Engineer: The target is a nucleotidyltransferase-like protein from Betaproteobacteria, or possibly one domain of it.

Its sequence is: MSIADFMFTPREQRVLSLVLSAPERTFNLAELMSRSGAGSGAGQHTVRRLWEAGVLRESRLGNQRLFQANTEFPLYPELRSICAKSFGLAGMLREALAPLTEEIDEAFVFGAVARGTDTAGSVIDLMVVGRVSLDDLLDHLAPLDAQLGRSVHANLHHPAEWAVLSRDDTVVRAILDSPTIRIVPDDTPRLAG

The starting binder is: MDEEAKKYAHRQFARYFNSAKSTEEKIKFIKEYYKNFRSFLKEFMGEEEAKEFLDKIIKELLQ

Computed backbone of the complex, before any changes:
């Protein structure tokens, strides 16, 4: 799943990525179990372990138990940093590119990170298709190198160039036929109410 | 595939190199991005071959 696999199970990583990305948001047990991607017993066990350790804190809305990140947990800053550098990487990239989305048709991670085979020394390979200038793109991505402790390798193509490459170029075809992680557009479903 | 990967990397490296406006910035770019392009090429060829190719590109661009 990520370079944090030695520390956390995949279920724990999925729950932590949600709660650490929005520390002020509360979730009921069903939401966190669903996020864990496990059957109900394993999902409940995952949430209980995090709550009993103090990583999650509980609040109540009527009879409903709600959970959120415990920002007073002594290791909270360390957990947030671990998440950002590993299983929360896609979210970090989405935030960095958010100001540019009007000039970006699509962006995705490929290579070792997308395959789940990366190590601490692996570069983060990012493809960006759009009209955004290279200078703007690199300026917005520059803070991530320090924040992630890993280099982000941006590959920029204009949409007209990409139309040809994505059809005909052997290297681009190989990348597109491999695992990727979509960054732009963010394909999180919109439930406008 | 290794020759196509070299062509792709050459095109992208030259694009980034030429976007830098001063010799100082071009040198900074080379130092910062050499690792990235070498990592990309290693998906398609051996480490020594990737290094030799990038060194050749850098020499050509700096002349």
């Amino acid at each position: 799943m990520s370079i944090a696999d030695f520390m956390f199970t995949p279920r724990e990583q999925r729950v932590l990525s949600l709660v650490l990305s929005a520390p002020e948001r509360t979730f009921n047990l069903a939401e966190l179990m669903s996020r864990s991607g496990a059957g109900s017993g394993a999902g409940q066990h995952t949430v209980r372990r995090l709550w009993e350790a103090g990583v999650l804190r509980e609040s109540r809305l009527g009879n409903q138990r709600l959970f959120q990140a415990n920002t007073e947990f002594p290791l909270y800053p360390e957990l947030r940093s671990i998440c950002a550098k590993s299983f929360g990487l896609a979210g970090m990239l989405r935030e960095a590119l958010a100001p540019l989305t009007e000039e970006i048709d699509e962006a995705f991670v490929f290579g070792a990170v997308a395959r789940g085979t990366d190590t601490a020394g692996s570069v983060i390979d990012l493809m960006v298709v759009g009209r955004v200038s290279l200078d703007d793109l690199l300026d917005h991505l520059a803070p991530l190198d320090a924040q992630l402790g890993r280099s982000v390798h941006a590959n920029l193509h204009h949409p007209a160039e990409w139309a040809v490459l994505s059809r005909d170029d052997t290297v681009v075809r190989a990348i597109l036929d491999s695992p990727t992680i979509r960054i732009v557009p963010d394909d999180t479903p919109r439930l406008a109410g | 595939m290794d020759e196509e990967a070299k062509k792709y990397a050459h095109r992208q490296f030259a694009r980034y190199f030429n976007s830098a406006k001063s010799t100082e910035e071009k040198i900074k770019f080379i130092k910062e991005y050499y690792k990235n392009f070498r990592s990309f090429l290693k998906e398609f060829m051996g480490e020594e071959e990737a290094k030799e190719f990038l060194d050749k590109i850098i020499k050509e661009l700096l002349q």

What is the site like?

Analyst: It centers on a target strand running from Val152 to His157, with helices and loops around it. The binder meets it mainly with its first two helices. The binder has 63 residues, so every residue we name above 100 belongs to the target. All structures and binding effects here are computed, not measured, and may be mistaken.

Engineer: Take Tyr16Arg. In helix 1, the tyrosine rests against Leu134 and hydrogen-bonds to the backbone of Ala154. What happens?

Analyst: Predicted affinity falls sharply, and the mutant has no reliable placement on the target. Perhaps this interface cannot spare the ring and its hydrogen bond. We keep the starting sequence as the working design.

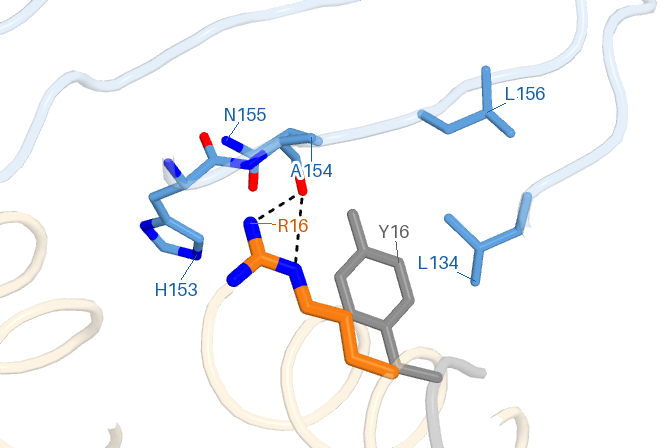
Tyr16Arg near Leu134 and Ala154, with the old side chain in gray, the new one in orange and target residues in blue. Throughout, dashed lines are the polar contacts of just the one model drawn; the description keeps to bonds found in a majority of the models.

Engineer: What about Tyr33Arg with Asn36Asp, in helix 2? Tyr33 only grazes Leu138, while Asn36 lies against Val123 and His153 and hydrogen-bonds to Ser151.

Analyst: This mutant is predicted to bind far more tightly and becomes the working design. Arg33 forms a salt bridge with Asp145 and hydrogen bonds with Ser151 and the Val152 backbone. Asp36 keeps the asparagine's contacts and adds a hydrogen bond from its own backbone to His153. Arginine's reach and multiple donors seem well suited to this polar patch, though the two edits share the credit.

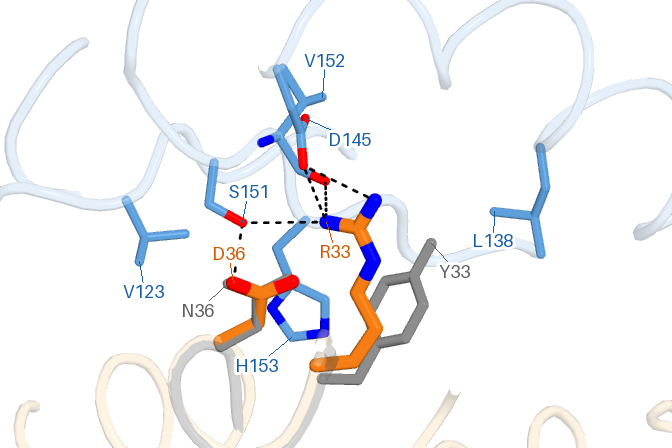
Tyr33Arg and Asn36Asp with Val123, Asp145, Ser151, Val152 and His153.

Engineer: In helix 1, Tyr8 hydrogen-bonds to His157 and leans on both it and Val171. How does Tyr8His fare?

Analyst: Predicted binding is greatly reduced. His8 hydrogen-bonds to Asn155, which Gln12 now also touches, but the tyrosine's contacts are gone. The smaller, more polar ring probably cannot span His157 and the neighboring hydrophobic surface.

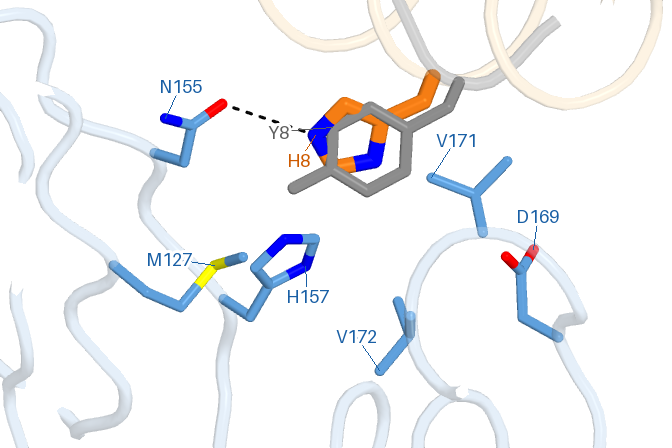
Tyr8His among Asn155, His157, Val171 and Val172.

Engineer: Suppose we pair Ala5Ile with Glu43Leu. Ala5 in helix 1 just brushes Val171, and Glu43 in helix 2 makes a salt bridge with Arg115.

Analyst: The pair is computed to be unfavorable. Ile5 settles against Val171, Leu43 against Phe110 and Gly111, and Phe40 reaches Ile175. However, the salt bridge disappears and Met1 loses Val171. The added hydrophobic contact apparently does not repay those losses, but either edit could be responsible.

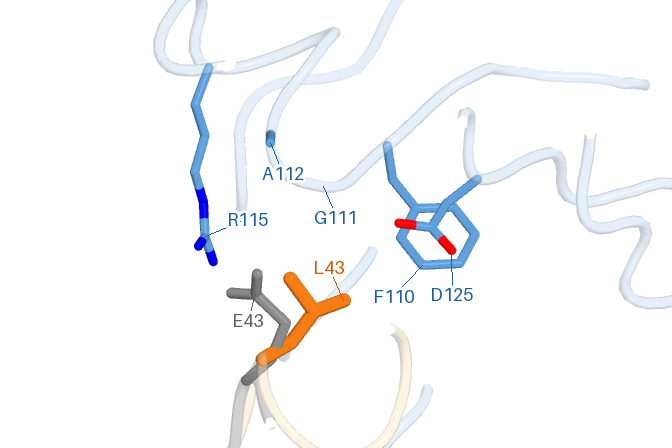
Glu43Leu beside Phe110, Gly111 and Arg115.

Engineer: What does Tyr16Arg do in the current working design? Here the tyrosine touches Leu134 and Leu138 and still hydrogen-bonds to the Ala154 backbone.

Analyst: Predicted affinity rises, and Arg16 is carried forward. It loses the hydrogen bond but stays against both leucines, as the hydrocarbon stretch of an arginine can. Those contacts do not explain the gain. Since the same edit is unfavorable in the starting design, Arg33 and Asp36 may provide anchoring that makes the hydrogen bond dispensable. An edit's value depends on the rest of the sequence.

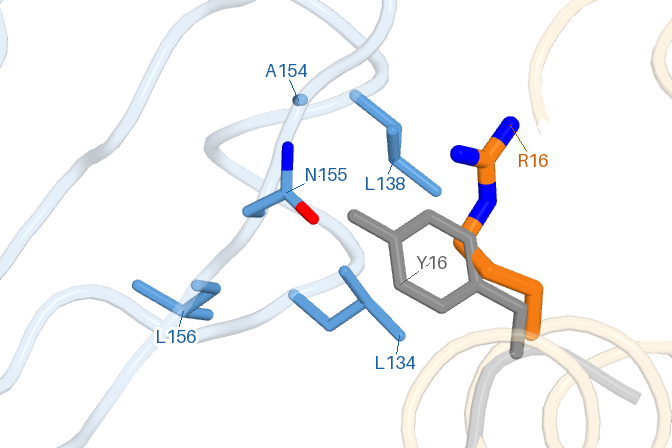
Tyr16Arg with Leu134, Leu138 and Ala154.

Engineer: And Ile58Val? That isoleucine is in helix 3, with no lasting target contact.

Analyst: Predicted binding is essentially unchanged. Valine makes no lasting contact either, and removing one carbon away from the interface seems to be tolerated. The working design keeps Ile58.

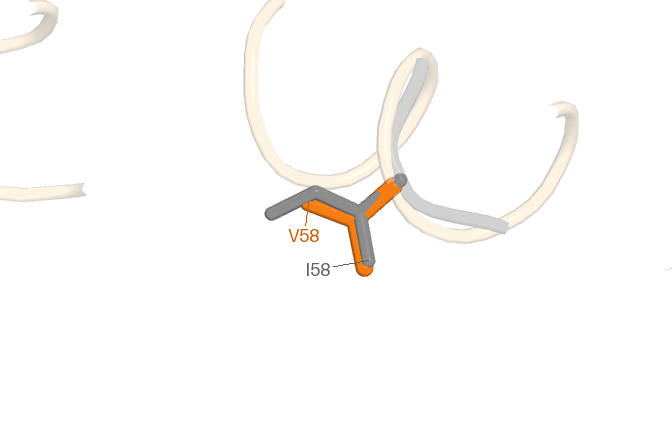
Ile58Val, with no target residue near enough to draw.

Engineer: Consider Ala5Thr, Arg33Lys and Phe37Lys together. Ala5 skims Val171, Arg33 engages Asp145, Ser151 and the Val152 backbone, and Phe37 in helix 2 rests on His153.

Analyst: They are expected to reduce affinity severely, and no dependable binding pose emerges. Lysine keeps the charge at 33 but may not reproduce arginine's spread of hydrogen bonds, while at 37 it replaces an aromatic surface with a charge. The blame cannot be divided among the three edits.

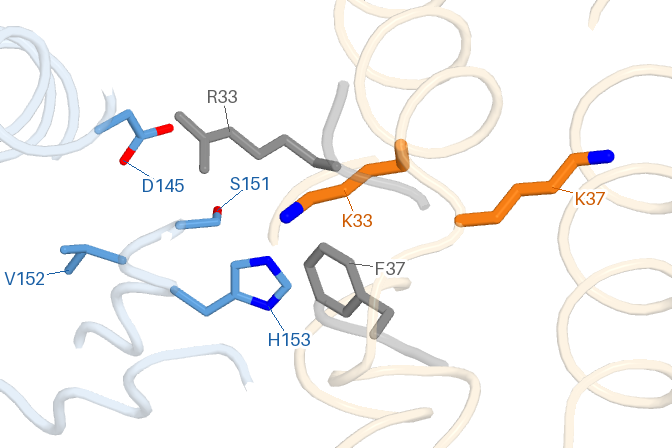
Arg33Lys and Phe37Lys near Asp145, Ser151, Val152 and His153.

Engineer: How about Tyr8Phe with Gln12Glu? Tyr8 hydrogen-bonds to His157 and contacts Val172. One helical turn along, Gln12 lies against Asn155 and hydrogen-bonds to the Leu156 backbone.

Analyst: This mutant is predicted to bind much more weakly, and its position on the target is uncertain. Both edits roughly preserve shape while removing a hydrogen-bond donor, and glutamate also brings a charge near the strand. Either change, or both, could account for the result.

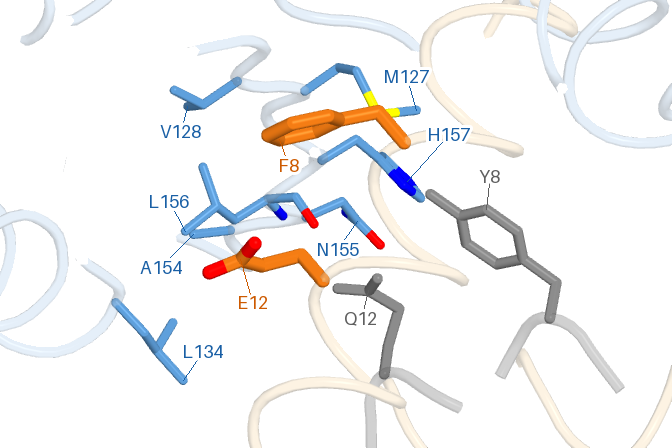
Tyr8Phe and Gln12Glu overlaid on the working design's pose, near Asn155, Leu156 and His157.

Engineer: Asp2 in helix 1, and Glu25 and Lys31 in helix 2, have no steady contact with the target. What comes of Asp2Ala, Glu25Asp and Lys31Arg?

Analyst: Predicted binding is improved, so all three enter the working design. None of the new residues holds a target contact, which leaves the gain unexplained. An effect on the binder's own fold or overall charge is possible.

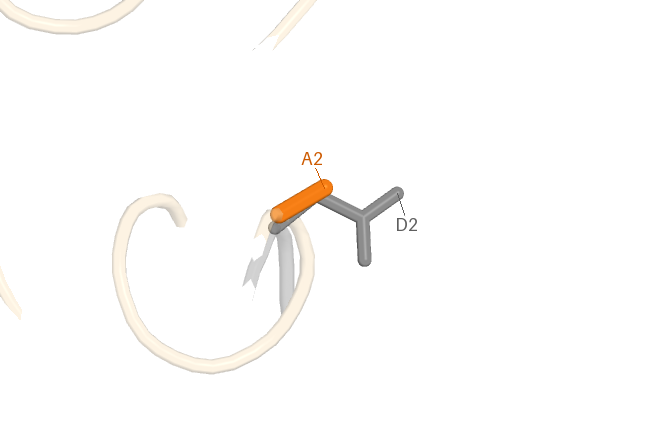
Asp2Ala, with no target residue within drawing range.

Engineer: Phe44, in helix 2, makes only glancing contact with Val171. What about Phe44His?

Analyst: Predicted affinity falls. His44 has no steady target contact, and the interface shifts: Gln12 loses its contact with Asn155, Asp36 loses Val123, Phe40 meets Val171, and the binder's Glu4 comes close to the like-charged Asp169. The phenylalanine may help position other residues despite touching so little itself.

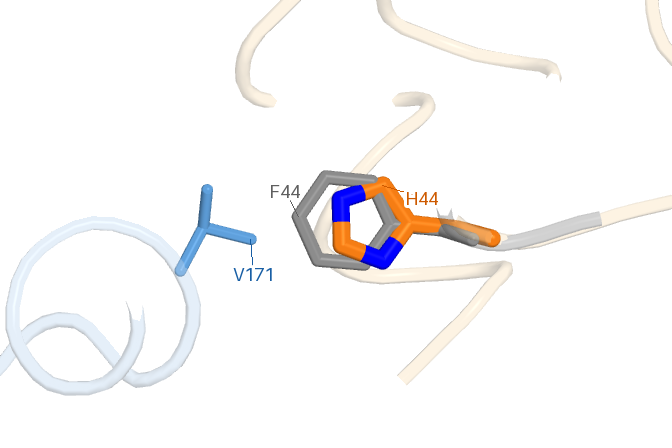
Phe44His beside Val171.

Engineer: Take Met1Leu with Asp36Thr. Met1, at the binder's tip, covers Thr170 and Val171. Asp36 touches Val123 and His153, and hydrogen-bonds to Ser151 and, through its backbone, to His153.

Analyst: The combination is computed to be strongly unfavorable. Leu1 keeps the methionine's contacts. Thr36 still touches Val123 and His153 and has a hydrogen bond to the histidine, but the Ser151 bond and the backbone bond are lost. Tyr8 gains a hydrogen bond to Asn155. The losses point toward the branched threonine, although the edits are not separated.

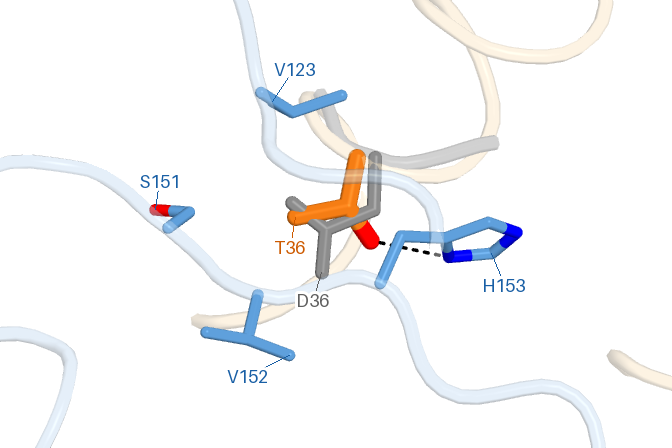
Asp36Thr with Val123, Ser151 and His153.

Engineer: What of Tyr8Thr? The tyrosine hydrogen-bonds to His157 and nestles against it, Val171 and Val172.

Analyst: Predicted affinity falls steeply, with no trustworthy pose. Threonine retains a hydroxyl but probably holds it too close to the helix, and it has no ring to cover the valines. Along with the other edits here, this suggests the site wants both tyrosine's ring and its distant hydroxyl.

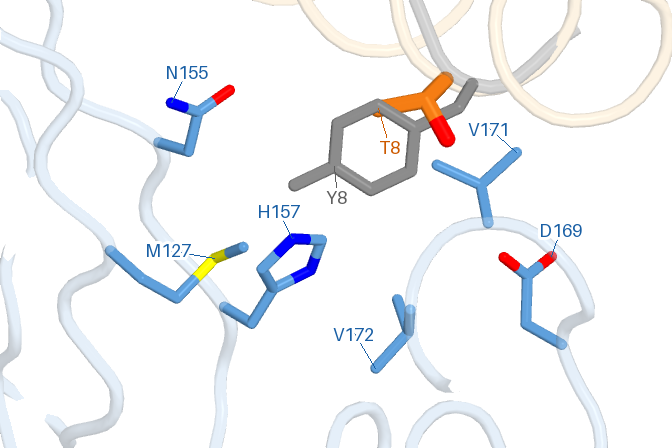
Tyr8Thr overlaid on the working design's pose, near His157, Val171 and Val172.

Engineer: Suppose three side chains get shorter: Gln12Asn, Arg16Gly and Glu43Asp. Gln12 engages Asn155 and the Leu156 backbone, Arg16 lies on Leu134 and Leu138, and Glu43 pairs with Arg115.

Analyst: Predicted binding is heavily reduced. Asp43 keeps the salt bridge, but Asn12 only brushes Asn155 and His157, and Gly16 hardly meets Leu134. Lost reach in helix 1 is the likelier cause, and glycine may also loosen that helix.

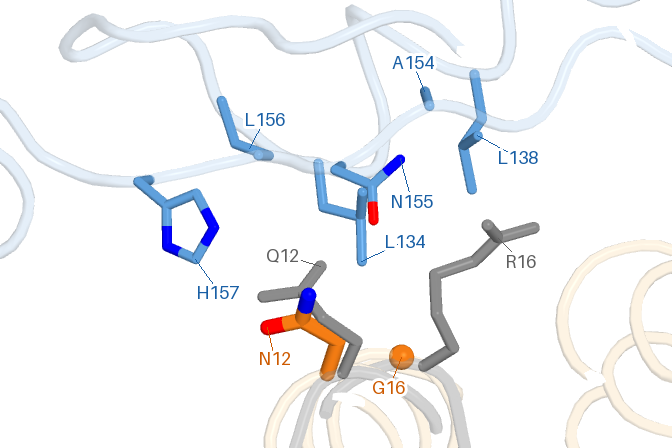
Gln12Asn and Arg16Gly with Leu134, Leu138, Asn155, Leu156 and His157.

Engineer: And Gln12Ala alone, replacing the side chain that touches Asn155 and bonds to the Leu156 backbone?

Analyst: It is expected to reduce affinity. Ala12 has no stable contact with the target. This isolates a contribution from glutamine, probably because its neutral amide extends far enough to hydrogen-bond with the strand.

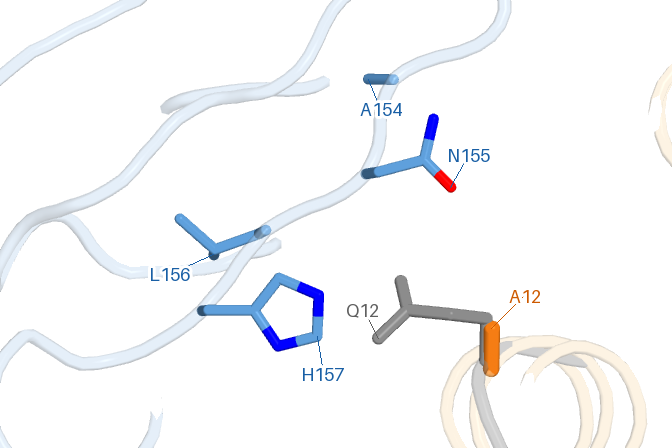
Gln12Ala facing Asn155 and Leu156.

Engineer: How does Asp36Gln fare? The aspartate sits against Val123 and His153, with hydrogen bonds to Ser151 and His153.

Analyst: The mutant is predicted to bind far more weakly, and it finds no convincing pose. Asparagine occupies this position in the starting design, so loss of charge may not be the whole story. Glutamine's extra carbon could overshoot a spot that suits a short polar side chain.

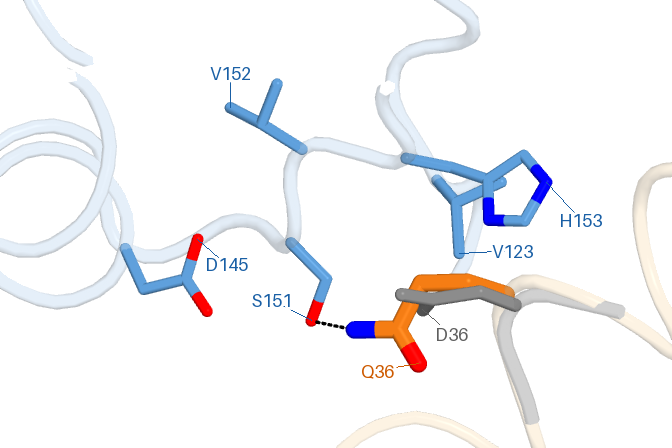
Asp36Gln near Val123, Ser151 and His153.

Engineer: What about Met1His, where methionine lies across Thr170 and Val171?

Analyst: Predicted affinity falls. His1 only skims those two residues. A flexible hydrophobic chain probably fits their methyl groups better than a polar ring does, consistent with leucine keeping both contacts.

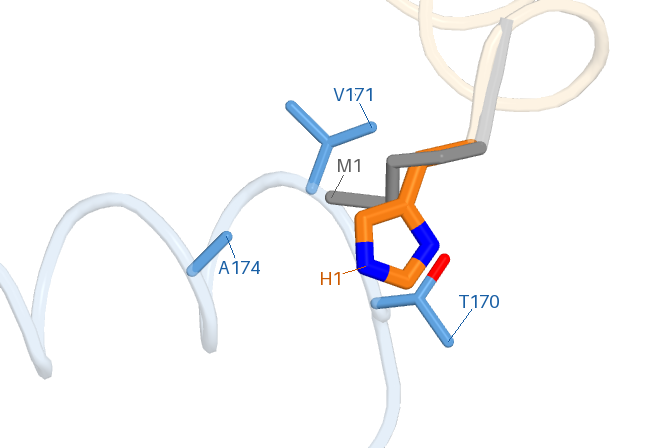
Met1His beside Thr170, Val171 and Ala174.

Engineer: Which design comes out best overall?

Analyst: The one carrying Asp2Ala, Tyr16Arg, Glu25Asp, Lys31Arg, Tyr33Arg and Asn36Asp. It is predicted to bind far more tightly than the start, and its interface is modelled with confidence.

Its sequence is: MAEEAKKYAHRQFARRFNSAKSTEDKIKFIRERYKDFRSFLKEFMGEEEAKEFLDKIIKELLQ

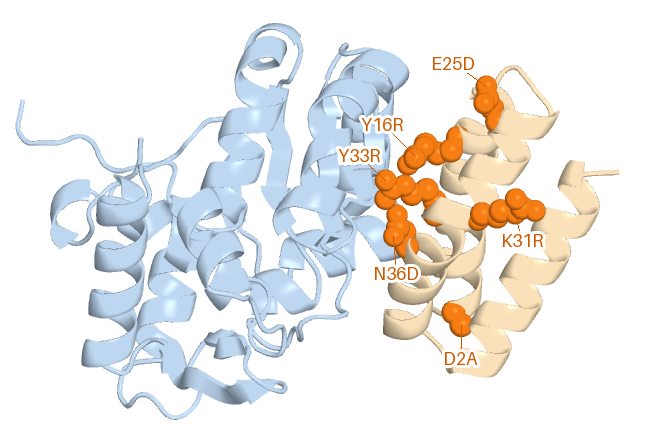
The final complex, with the target in pale blue, the binder in pale orange and side chains that differ from the start as orange spheres.

Engineer: So what does this target want from a binder?

Analyst: The predictions favor polar side chains of the right reach along the strand, flanked by hydrophobic contacts. In helix 1, that means tyrosine at 8 for His157 and the valines, and glutamine at 12 for the Leu156 backbone. Position 16 wants a large side chain over Leu134 and Leu138, with arginine preferred only once Arg33 and Asp36 are present. Arg15 bonds to the Leu156 backbone and pairs with Glu161, though no edit tests it.

In helix 2, they favor arginine at 33 for Asp145, Ser151 and Val152, together with a short polar residue, aspartate, at 36. Phe37 on His153 and an acid at 43 facing Arg115 look worth keeping, though both are changed only in combinations. Ser39 on Val123 and Phe40 on Phe110 are untested.

The predictions argue against shrinking 8, 12 or 16, lengthening 36, putting histidine in place of the hydrophobic residues at 1 or 44, and giving up hydrogen bonds to the strand without other anchors in place.